A nanobody against an SCP domain-containing protein of Chenopodium quinoa

The target was an SCP domain-containing protein from quinoa, shown here by a sequence that may cover only one domain: MSSYAYESRTYSYSPPYHGSPHISPAQPTSDIDLYMKVQNDARNVVGVPPLSWDNRLAAYAQWWANQRPYDCALQHSRGPYGENIFWGSGGSDWSPAFAAQYWVDEKKWYDYNSNSCAYGKDCGHYTQIVWKSSTRVGCAKVVCYNGRGVFITCNYDPPGNYIGSRPY

The starting binder was a nanobody of 120 residues: QVQLQESGGGLVQPGGSLRLSCAASGLLFDSSIMSWYRQAPGKERELVATTTPSGLATQYADSVKGRFTISRDNAKNTVSLQMNSLKPEDTAVYYCNLQLLPYGREPSYWGQGTQVTVSS

Predicted starting complex, target first:
Amino acid sequence: MSSYAYESRTYSYSPPYHGSPHISPAQPTSDIDLYMKVQNDARNVVGVPPLSWDNRLAAYAQWWANQRPYDCALQHSRGPYGENIFWGSGGSDWSPAFAAQYWVDEKKWYDYNSNSCAYGKDCGHYTQIVWKSSTRVGCAKVVCYNGRGVFITCNYDPPGNYIGSRPY
Amino acid sequence: QVQLQESGGGLVQPGGSLRLSCAASGLLFDSSIMSWYRQAPGKERELVATTTPSGLATQYADSVKGRFTISRDNAKNTVSLQMNSLKPEDTAVYYCNLQLLPYGREPSYWGQGTQVTVSS
């Protein structure tokens, strides 16, 4: 299982994000560029303004990633944000830029004119990345225990991928 | 099901070059991560190079950066590894790997391997 983020009906659930004052350190700035460039290049290609990094979304992503080190399971957090997730098998240090490109590669299967994805394929990671009304993103990565791999997650606010709507 | 067949291995002198190729059968090549791994005698299998379905993003082991180049041709269902400036430390069996990341926790597929030997 590698990754996908498709969700249009989870926005009413957000209990773990409510509210602690945080002492937690910010994401390292070098990782921000690794998450952002591929996604914003994809947005530029379709004429959509770039995403801005949001430390609150990154803290949420980090909280969720920290739930994964023991199983490395490819699970959505079921929070109020759009969400792209990725899993890469052990034996490699999967970079955020690679994960982002993997998500963007779904563009090959997305047909803008019909607003549909080729049969048997997934397009929801790509459509979330280019979702015009999503303006902020935050991401995190964890290396899982016992060679179980790497889990990467990005959260988007406002969420995208509303069924029946075009991303742009 | 996917079947993978490597070719292009052989004996080469230090400083030489080889090009490995992996032909994939099946319908899922275009949506898969393709990778080359290697295993030297007495060592664990290690990732050498990997590429996204489009070929636009790649990653390399530090030991091969600048010397090896992964590429893919989705029209021919092949992935290749150009290996330049070969060193004795590159001696290993090289394996092609196809990973079907959109499908659950399933599966990666492995070829049978092709031997690369770098020696004078």
């Amino acid at each position: 299982m590698s990754s996908y983020a498709y969700e249009s009906r989870t926005y009413s659930y957000s209990p773990p994000y409510h509210g602690s004052p945080h002492i937690s350190p910010a994401q390292p700035t070098s990782d921000i560029d690794l998450y952002m460039k591929v996604q914003n290049d994809a947005r530029n290609v379709v004429g959509v303004p770039p995403l801005s990094w949001d430390n609150r979304l990154a803290a949420y992503a980090q909280w969720w990633a920290n739930q994964r080190p023991y199983d490395c399971a490819l699970q959505h957090s079921r929070g109020p944000y759009g969400e792209n997730i990725f899993w890469g098998s052990g034996g490699s240090d999967w970079s955020p830029a690679f994960a982002a490109q993997y998500w963007v590669d779904e563009k090959k299967w997305y047909d803008y004119n019909s607003n549909s994805c080729a049969y048997g394929k997934d397009c929801g990671h790509y459509t979330q990345i280019v979702w015009k009304s999503s303006t902020r993103v935050g991401c995190a990565k964890v290396v899982c225990y016992n060679g179980r791999g790497v889990f990467i997650t990005c959260n988007y606010d406002p969420p995208g991928n509303y069924i029946g709507s075009r991303p742009y | 099901q996917v079947q993978l067949q490597e070719s292009g291995g052989g004996l080469v002198q230090p400083g030489g070059s080889l090009r490995l190729s992996c032909a994939a059968s099946g319908l899922l090549f275009d949506s898969s991560i393709m990778s080359w791994y290697r295993q030297a005698p007495g060592k664990e299998r290690e990732l050498v190079a990997t590429t996204t379905p489009s070929g636009l993003a790649t990653q390399y082991a530090d030991s091969v950066k600048g010397r090896f180049t992964i590429s893919r041709d989705n029209a021919k269902n092949t992935v290749s590894l150009q290996m330049n400036s070969l060193k004795p430390e590159d001696t290993a069996v090289y394996y092609c790997n196809l990973q079907l990341l959109p499908y659950g926790r399933e599966p990666s597929y492995w070829g049978q391997g092709t031997q690369v030997t770098v020696s004078s």

Residues are numbered sequentially along each chain, not by an antibody scheme. The site centred on the target's helical residues Phe98, Gln101, Tyr102 and Asp105, flanked by the aromatic Phe86, Trp94 and Trp109. The nanobody's CDR2 lay along the helical face, with CDR1 and CDR3 alongside. All structures and binding effects described here were predicted by computation, and none was measured in a laboratory.

Each variant was built on, and compared with, the best design so far, termed the template. Mutated residues belong to the binder, and their partners to the target unless otherwise stated.

1. Thr52 to Ser in CDR2 was combined with Tyr103 to Phe in CDR3. Thr52 had rested against Phe98, Gln101 and Tyr102 and hydrogen-bonded to Asp105, whereas Tyr103 had no stable partner. On evaluation, the variant was predicted to bind far more weakly than the template. It could not be placed reliably on the target. The loss of Thr52 was the likelier cause, given its central position, but the mutations were not separated.

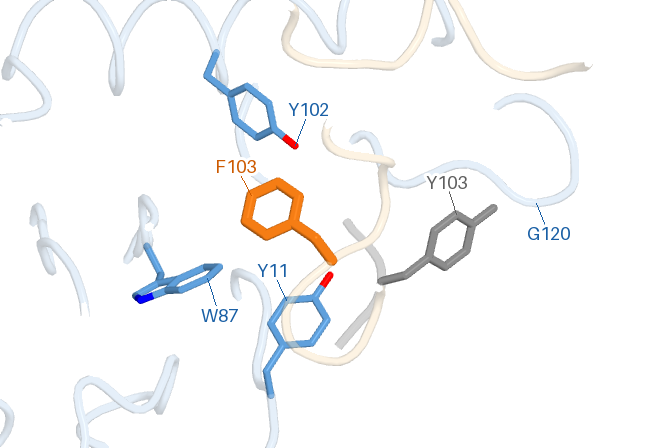
Tyr103 to Phe near target Tyr11, Trp87, Tyr102 and Gly120, with the old side chain gray, the new one orange and target residues blue. In every panel, a dashed line is a polar contact in that particular model; the text goes by what most predictions agree on, which may be fewer bonds.

2. Ala57 to Met lengthened a CDR2 side chain that touched Phe98 and Gln101. There was reason to expect stronger binding, and the variant became the template. Methionine kept those partners and reached Ala97, probably covering more nonpolar helix surface. Elsewhere, binder Asp30 moved its salt bridge from Lys108 to Lys121, binder Ile33 met Phe86, and binder Tyr37 hydrogen-bonded to the Ser89 backbone.

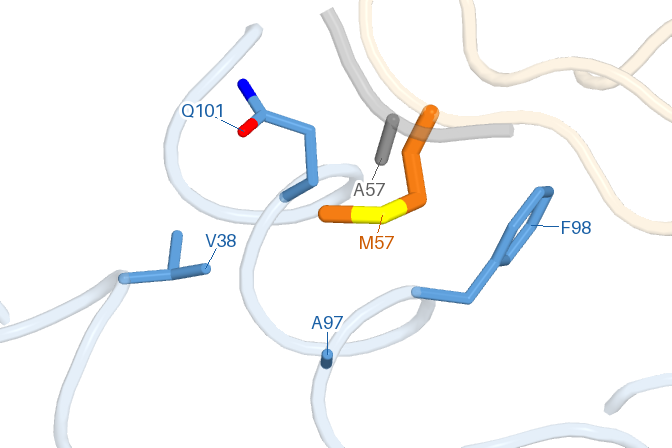
Ala57 to Met with target Val38, Ala97, Phe98 and Gln101.

3. Asp30 to Ser altered a CDR1 residue that lay against Trp109 and paired with Lys121. Judged against the template, it diminished predicted binding and was discarded. Serine only grazed Lys108 and Trp109, suggesting that a negative charge suited this lysine-bearing edge of the site.

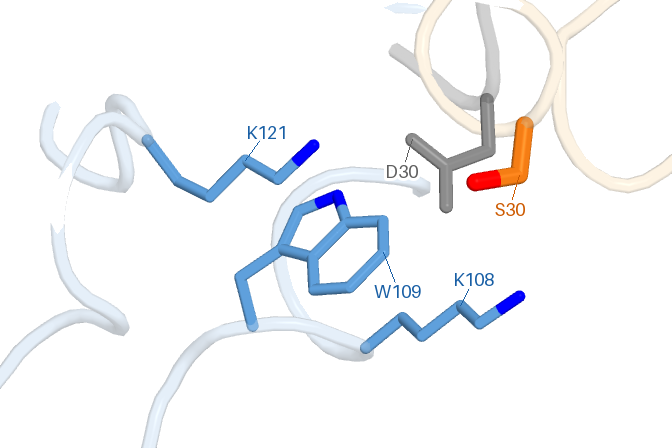
Asp30 to Ser with target Lys108, Trp109 and Lys121.

4. Pro102 to Arg replaced a CDR3 residue that only brushed Leu74. The model indicated that the target would be held more tightly, and the mutation was adopted. Arginine formed a salt bridge with Asp122 and a hydrogen bond to the Gly120 backbone. Its length and positive charge apparently engaged a loop that proline could not reach.

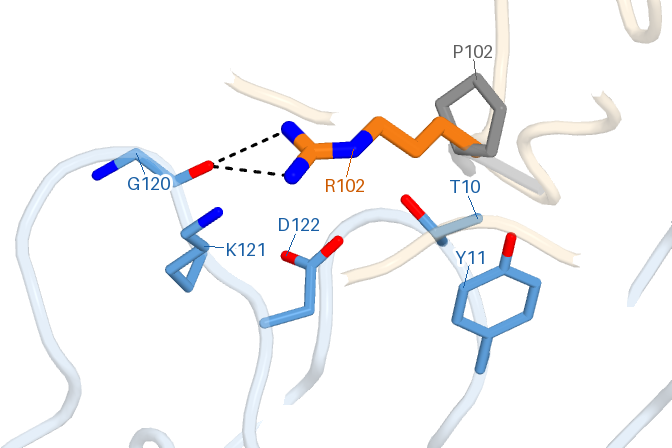
Pro102 to Arg with target Thr10, Tyr11, Gly120, Lys121 and Asp122.

5. Thr52 to Ser was introduced alone, at a position then in contact with Phe98 and Gln101. Binding was expected to be far weaker than the template's, and threonine was retained. Serine touched Phe98 and hydrogen-bonded to Asp105 but lost Gln101. Since the hydroxyl remained, the missing methyl group probably mattered, filling space against the helix or steadying the loop.

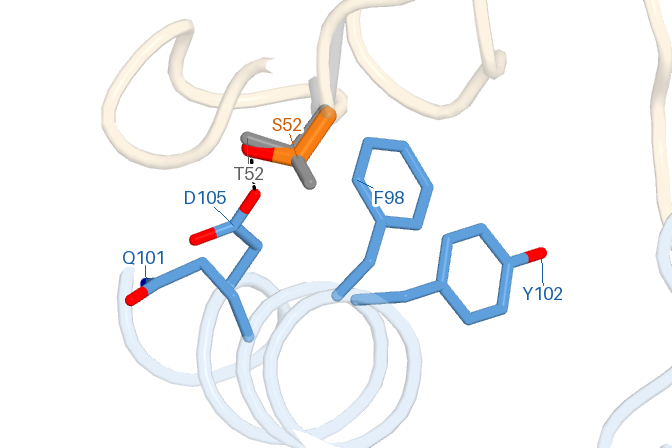
Thr52 to Ser with target Phe98, Gln101, Tyr102 and Asp105.

6. Gly104 to Asp and Ser108 to Asn changed CDR3 positions that made no persistent contact. This binder outperformed the template in predicted binding and replaced it. Asn108 hydrogen-bonded to Ser89, while Asp104 remained without a partner. The longer reach of the amide offered one explanation, although neither mutation could be credited individually.

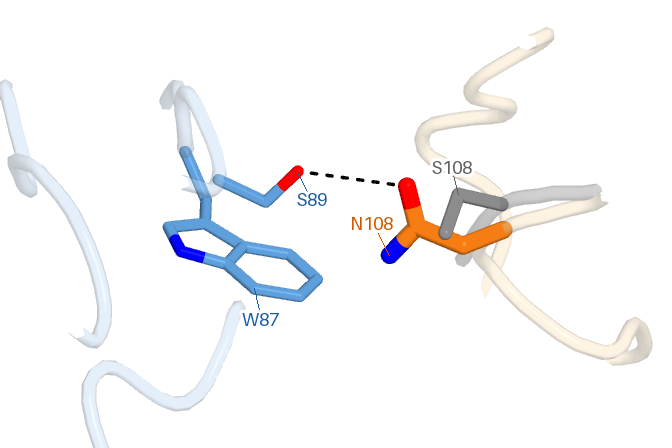
Ser108 to Asn with target Trp87 and Ser89.

7. Gln99 to Leu removed a CDR3 amide that hydrogen-bonded to the backbones of Trp87 and Ser89 and to the Ser89 side chain. The variant was computed to bind more weakly and was set aside. Leucine lay against Trp87, and binder Leu101 gained contact with Leu74. In this template, the added packing apparently did not repay the lost hydrogen bonds.

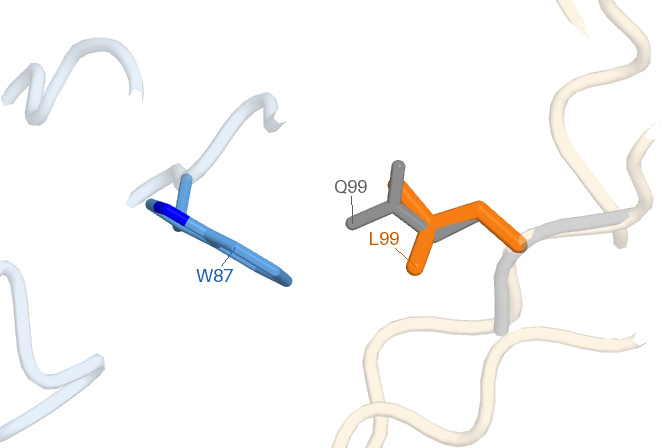
Gln99 to Leu beside target Trp87, with the earlier binder superimposed on the new pose.

8. Gln99 to Leu was paired with Arg105 to Ser in CDR3. The glutamine had bonded to Trp87 and Ser89, while the arginine had no lasting contact. The prediction was for much weaker binding, so the template stood. Leu99 only skimmed Trp87, Gly88, Ser89 and Trp94, and Ser105 found no partner. Binder Tyr37 met Gly90, but binder Arg102 lost its bond to Gly120. Arg105 may therefore have supported the loop indirectly.

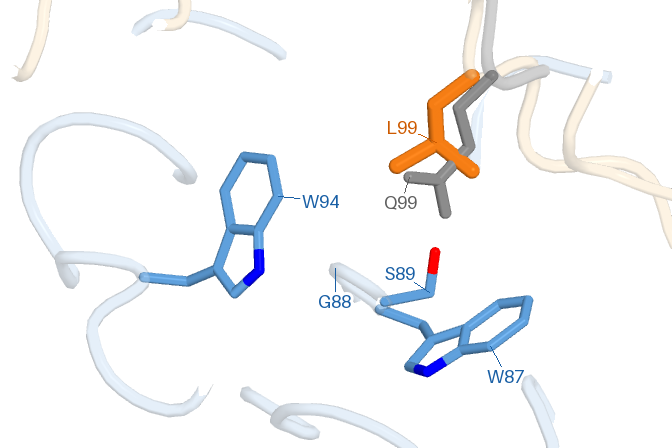
Gln99 to Leu with target Trp87, Gly88, Ser89 and Trp94.

9. Pro107 to Asp replaced a CDR3 ring that rested on Trp87. Relative to the template, it reduced predicted binding and was rejected. Aspartate made no stable contact and the pose shifted. Binder Glu106 moved against Trp87, but binder Gln99 lost its bonds to Ser89, binder Ser54 lost packing with Asp105, and binder Asp62 approached the like-charged Asp93. These secondary changes plausibly explained the decline.

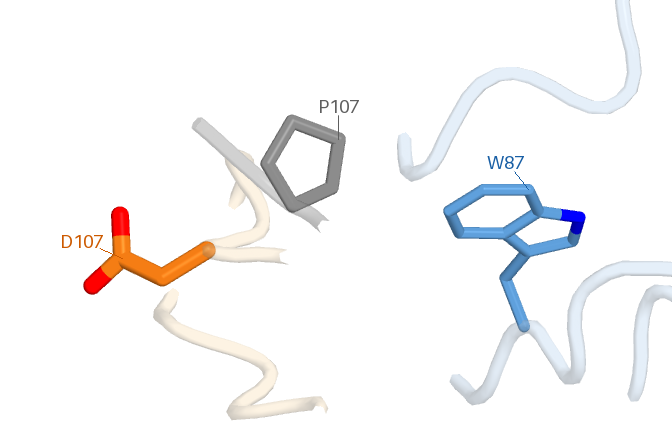
Pro107 to Asp beside target Trp87.

10. Gln99 to Leu and Pro107 to Asp were introduced together, removing the glutamine's hydrogen bonds to Trp87 and Ser89 and the proline's contact with Trp87. The target was predicted to be held more tightly, and both were carried forward, although each had been unfavorable alone. Leu99 lay against Trp87, while Asp107 had no steady partner. Binder Tyr37 gained packing and a hydrogen bond with Ser89, and binder Thr52 reached Tyr102. Binder Asn108 lost its bond to Ser89, and binder Ser54 its packing with Asp105. Removing the proline may have let the loop settle around leucine, with Tyr37 taking over at Ser89.

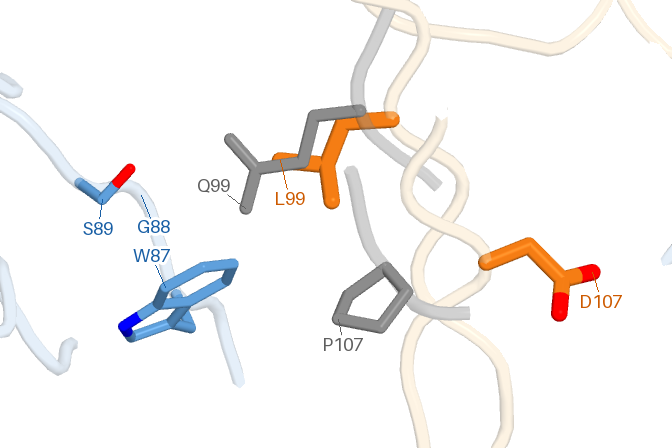
Gln99 to Leu and Pro107 to Asp with target Trp87, Gly88 and Ser89.

11. Arg105 to Asn and Asn108 to Asp altered CDR3 residues that lightly touched Leu74 and Trp87, respectively. Binding was expected to be weaker than the template's, and neither was kept. Both light contacts persisted. Binder Asp104 gained a salt bridge with Arg78, but binder Arg102 lost its bridge with Asp122. Making an already acidic loop more negative may have disfavored that pairing.

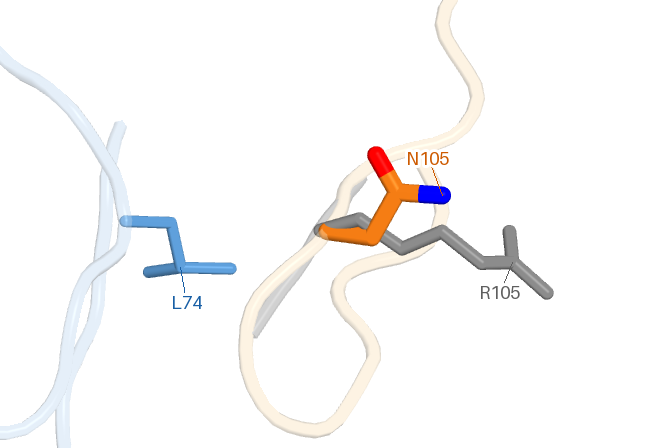
Arg105 to Asn beside target Leu74.

12. Thr50 to Val and Thr52 to Val exchanged hydroxyls for methyl groups in CDR2. Thr50 had contacted Trp94 and Phe98, while Thr52 had contacted Phe98, Gln101 and Tyr102 and bonded to Asp105. The variant fell far below the template in predicted binding and was discarded. The valines preserved the packing, but the bond from position 52 to Asp105 disappeared. Binder Leu27 and Asp30 lost their bonds to Lys121, and binder Tyr37 a bond to Ser89, despite new contacts elsewhere with Lys108, Trp94 and the Ser89 backbone. Shape alone seemed insufficient, though either mutation could have been responsible.

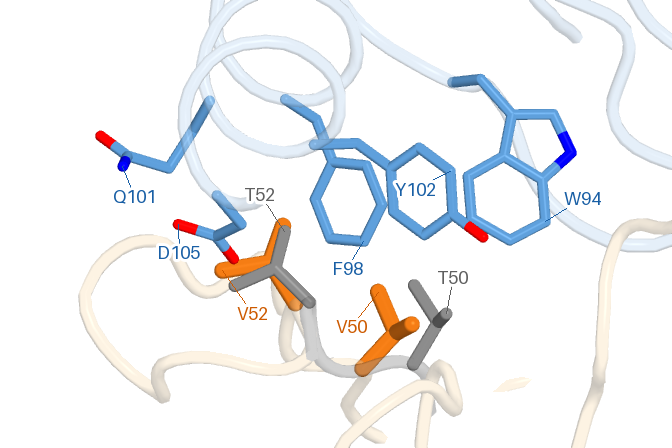
Thr50 to Val and Thr52 to Val with target Trp94, Phe98, Gln101, Tyr102 and Asp105.

13. Thr52 to Ser and Met57 to Ala shortened CDR2 side chains that together covered Ala97, Phe98, Gln101 and Tyr102, with the threonine also bonded to Asp105. Evaluation predicted far weaker binding, leaving the template unchanged. Ser52 kept only Phe98 and the Asp105 bond, and Ala57 lost Ala97. The pose shifted, weakening the attachments at Lys121 and Ser89, presumably because the smaller residues seated the loop less firmly.

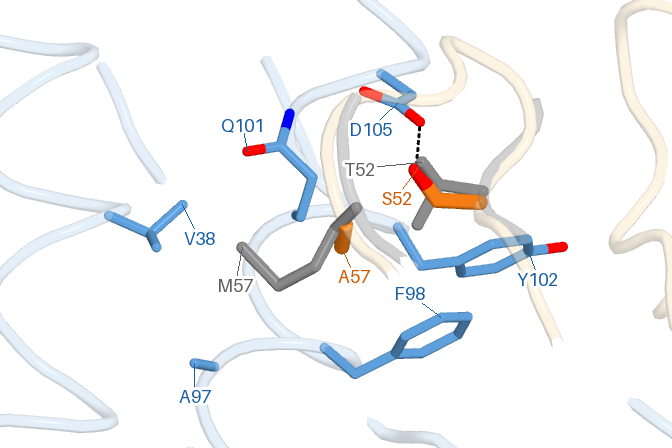
Thr52 to Ser and Met57 to Ala with target Val38, Ala97, Phe98, Gln101, Tyr102 and Asp105.

14. Tyr103 to Asp replaced a CDR3 residue whose ring lay against His76 and whose backbone hydrogen-bonded to it. Binding was expected to be about as strong as before, and tyrosine was retained. Aspartate kept the backbone bond and traded ring packing for a side-chain hydrogen bond to His76, an apparently even exchange.

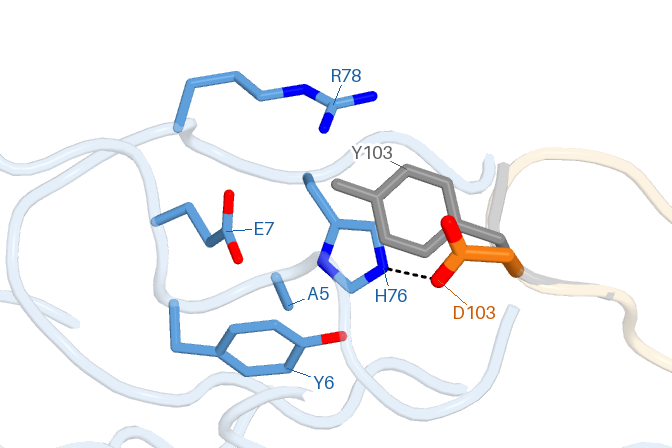
Tyr103 to Asp with target Ala5, Tyr6, Glu7, His76 and Arg78.

15. Met57 to Ala was introduced alone, shortening the side chain that spanned Ala97, Phe98 and Gln101. Compared with the template, predicted binding was greatly diminished, and methionine was kept. Alanine lost Ala97 and the pose shifted. Binder Leu27 and Asp30 lost their bonds to Lys121, and binder Ile33 left Phe86, while contacts formed with Lys108, Trp94 and Ser89. This partly reversed the changes in variant 2, suggesting that methionine helped orient the whole nanobody.

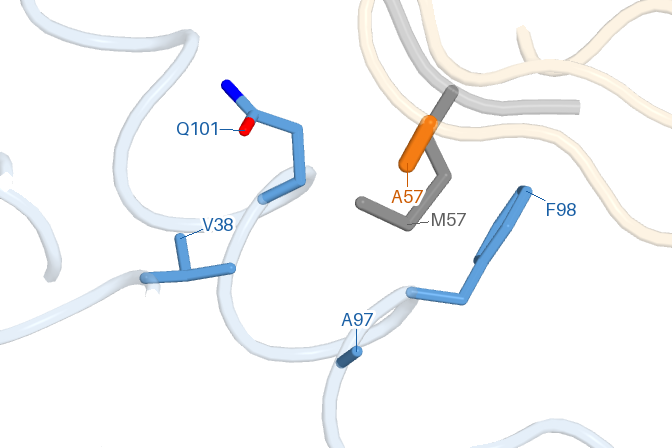
Met57 to Ala with target Val38, Ala97, Phe98 and Gln101.

The best design overall was variant 10, with the sequence: QVQLQESGGGLVQPGGSLRLSCAASGLLFDSSIMSWYRQAPGKERELVATTTPSGLMTQYADSVKGRFTISRDNAKNTVSLQMNSLKPEDTAVYYCNLLLLRYDREDNYWGQGTQVTVSS

It carried Ala57 to Met, Gln99 to Leu, Pro102 to Arg, Gly104 to Asp, Pro107 to Asp and Ser108 to Asn. Its interface was modelled with confidence, and it was predicted to bind far more strongly than the starting nanobody.

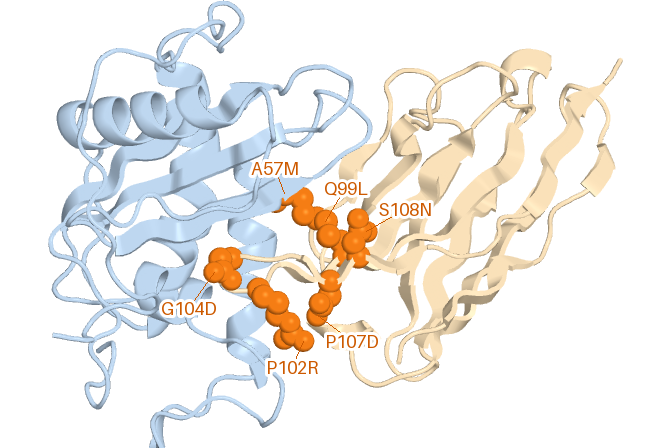
The final complex, with the target pale blue, the binder pale orange and the side chains that differ from the start as orange spheres.

The predictions favored a close fit of CDR2 to the target's helix from Ala97 to Asp105. Binder position 57 was best served by the long, nonpolar methionine, and position 52 by threonine, which offered a methyl group for packing and a hydroxyl for Asp105. Around this core they favored complementary charges, with aspartate at binder position 30 facing Lys121 and arginine at 102 facing Asp122. Leucine at 99 suited Trp87 only when accompanied by aspartate at 107, with binder Tyr37 bonding to Ser89. Position 103 accepted either tyrosine or aspartate beside His76. The predictions argued against shortening residue 52 or 57, replacing both Thr50 and Thr52 with valine, and removing the charge at 30. They also counselled caution with binder Arg105, since both variants that replaced it fared worse, although each carried a second mutation.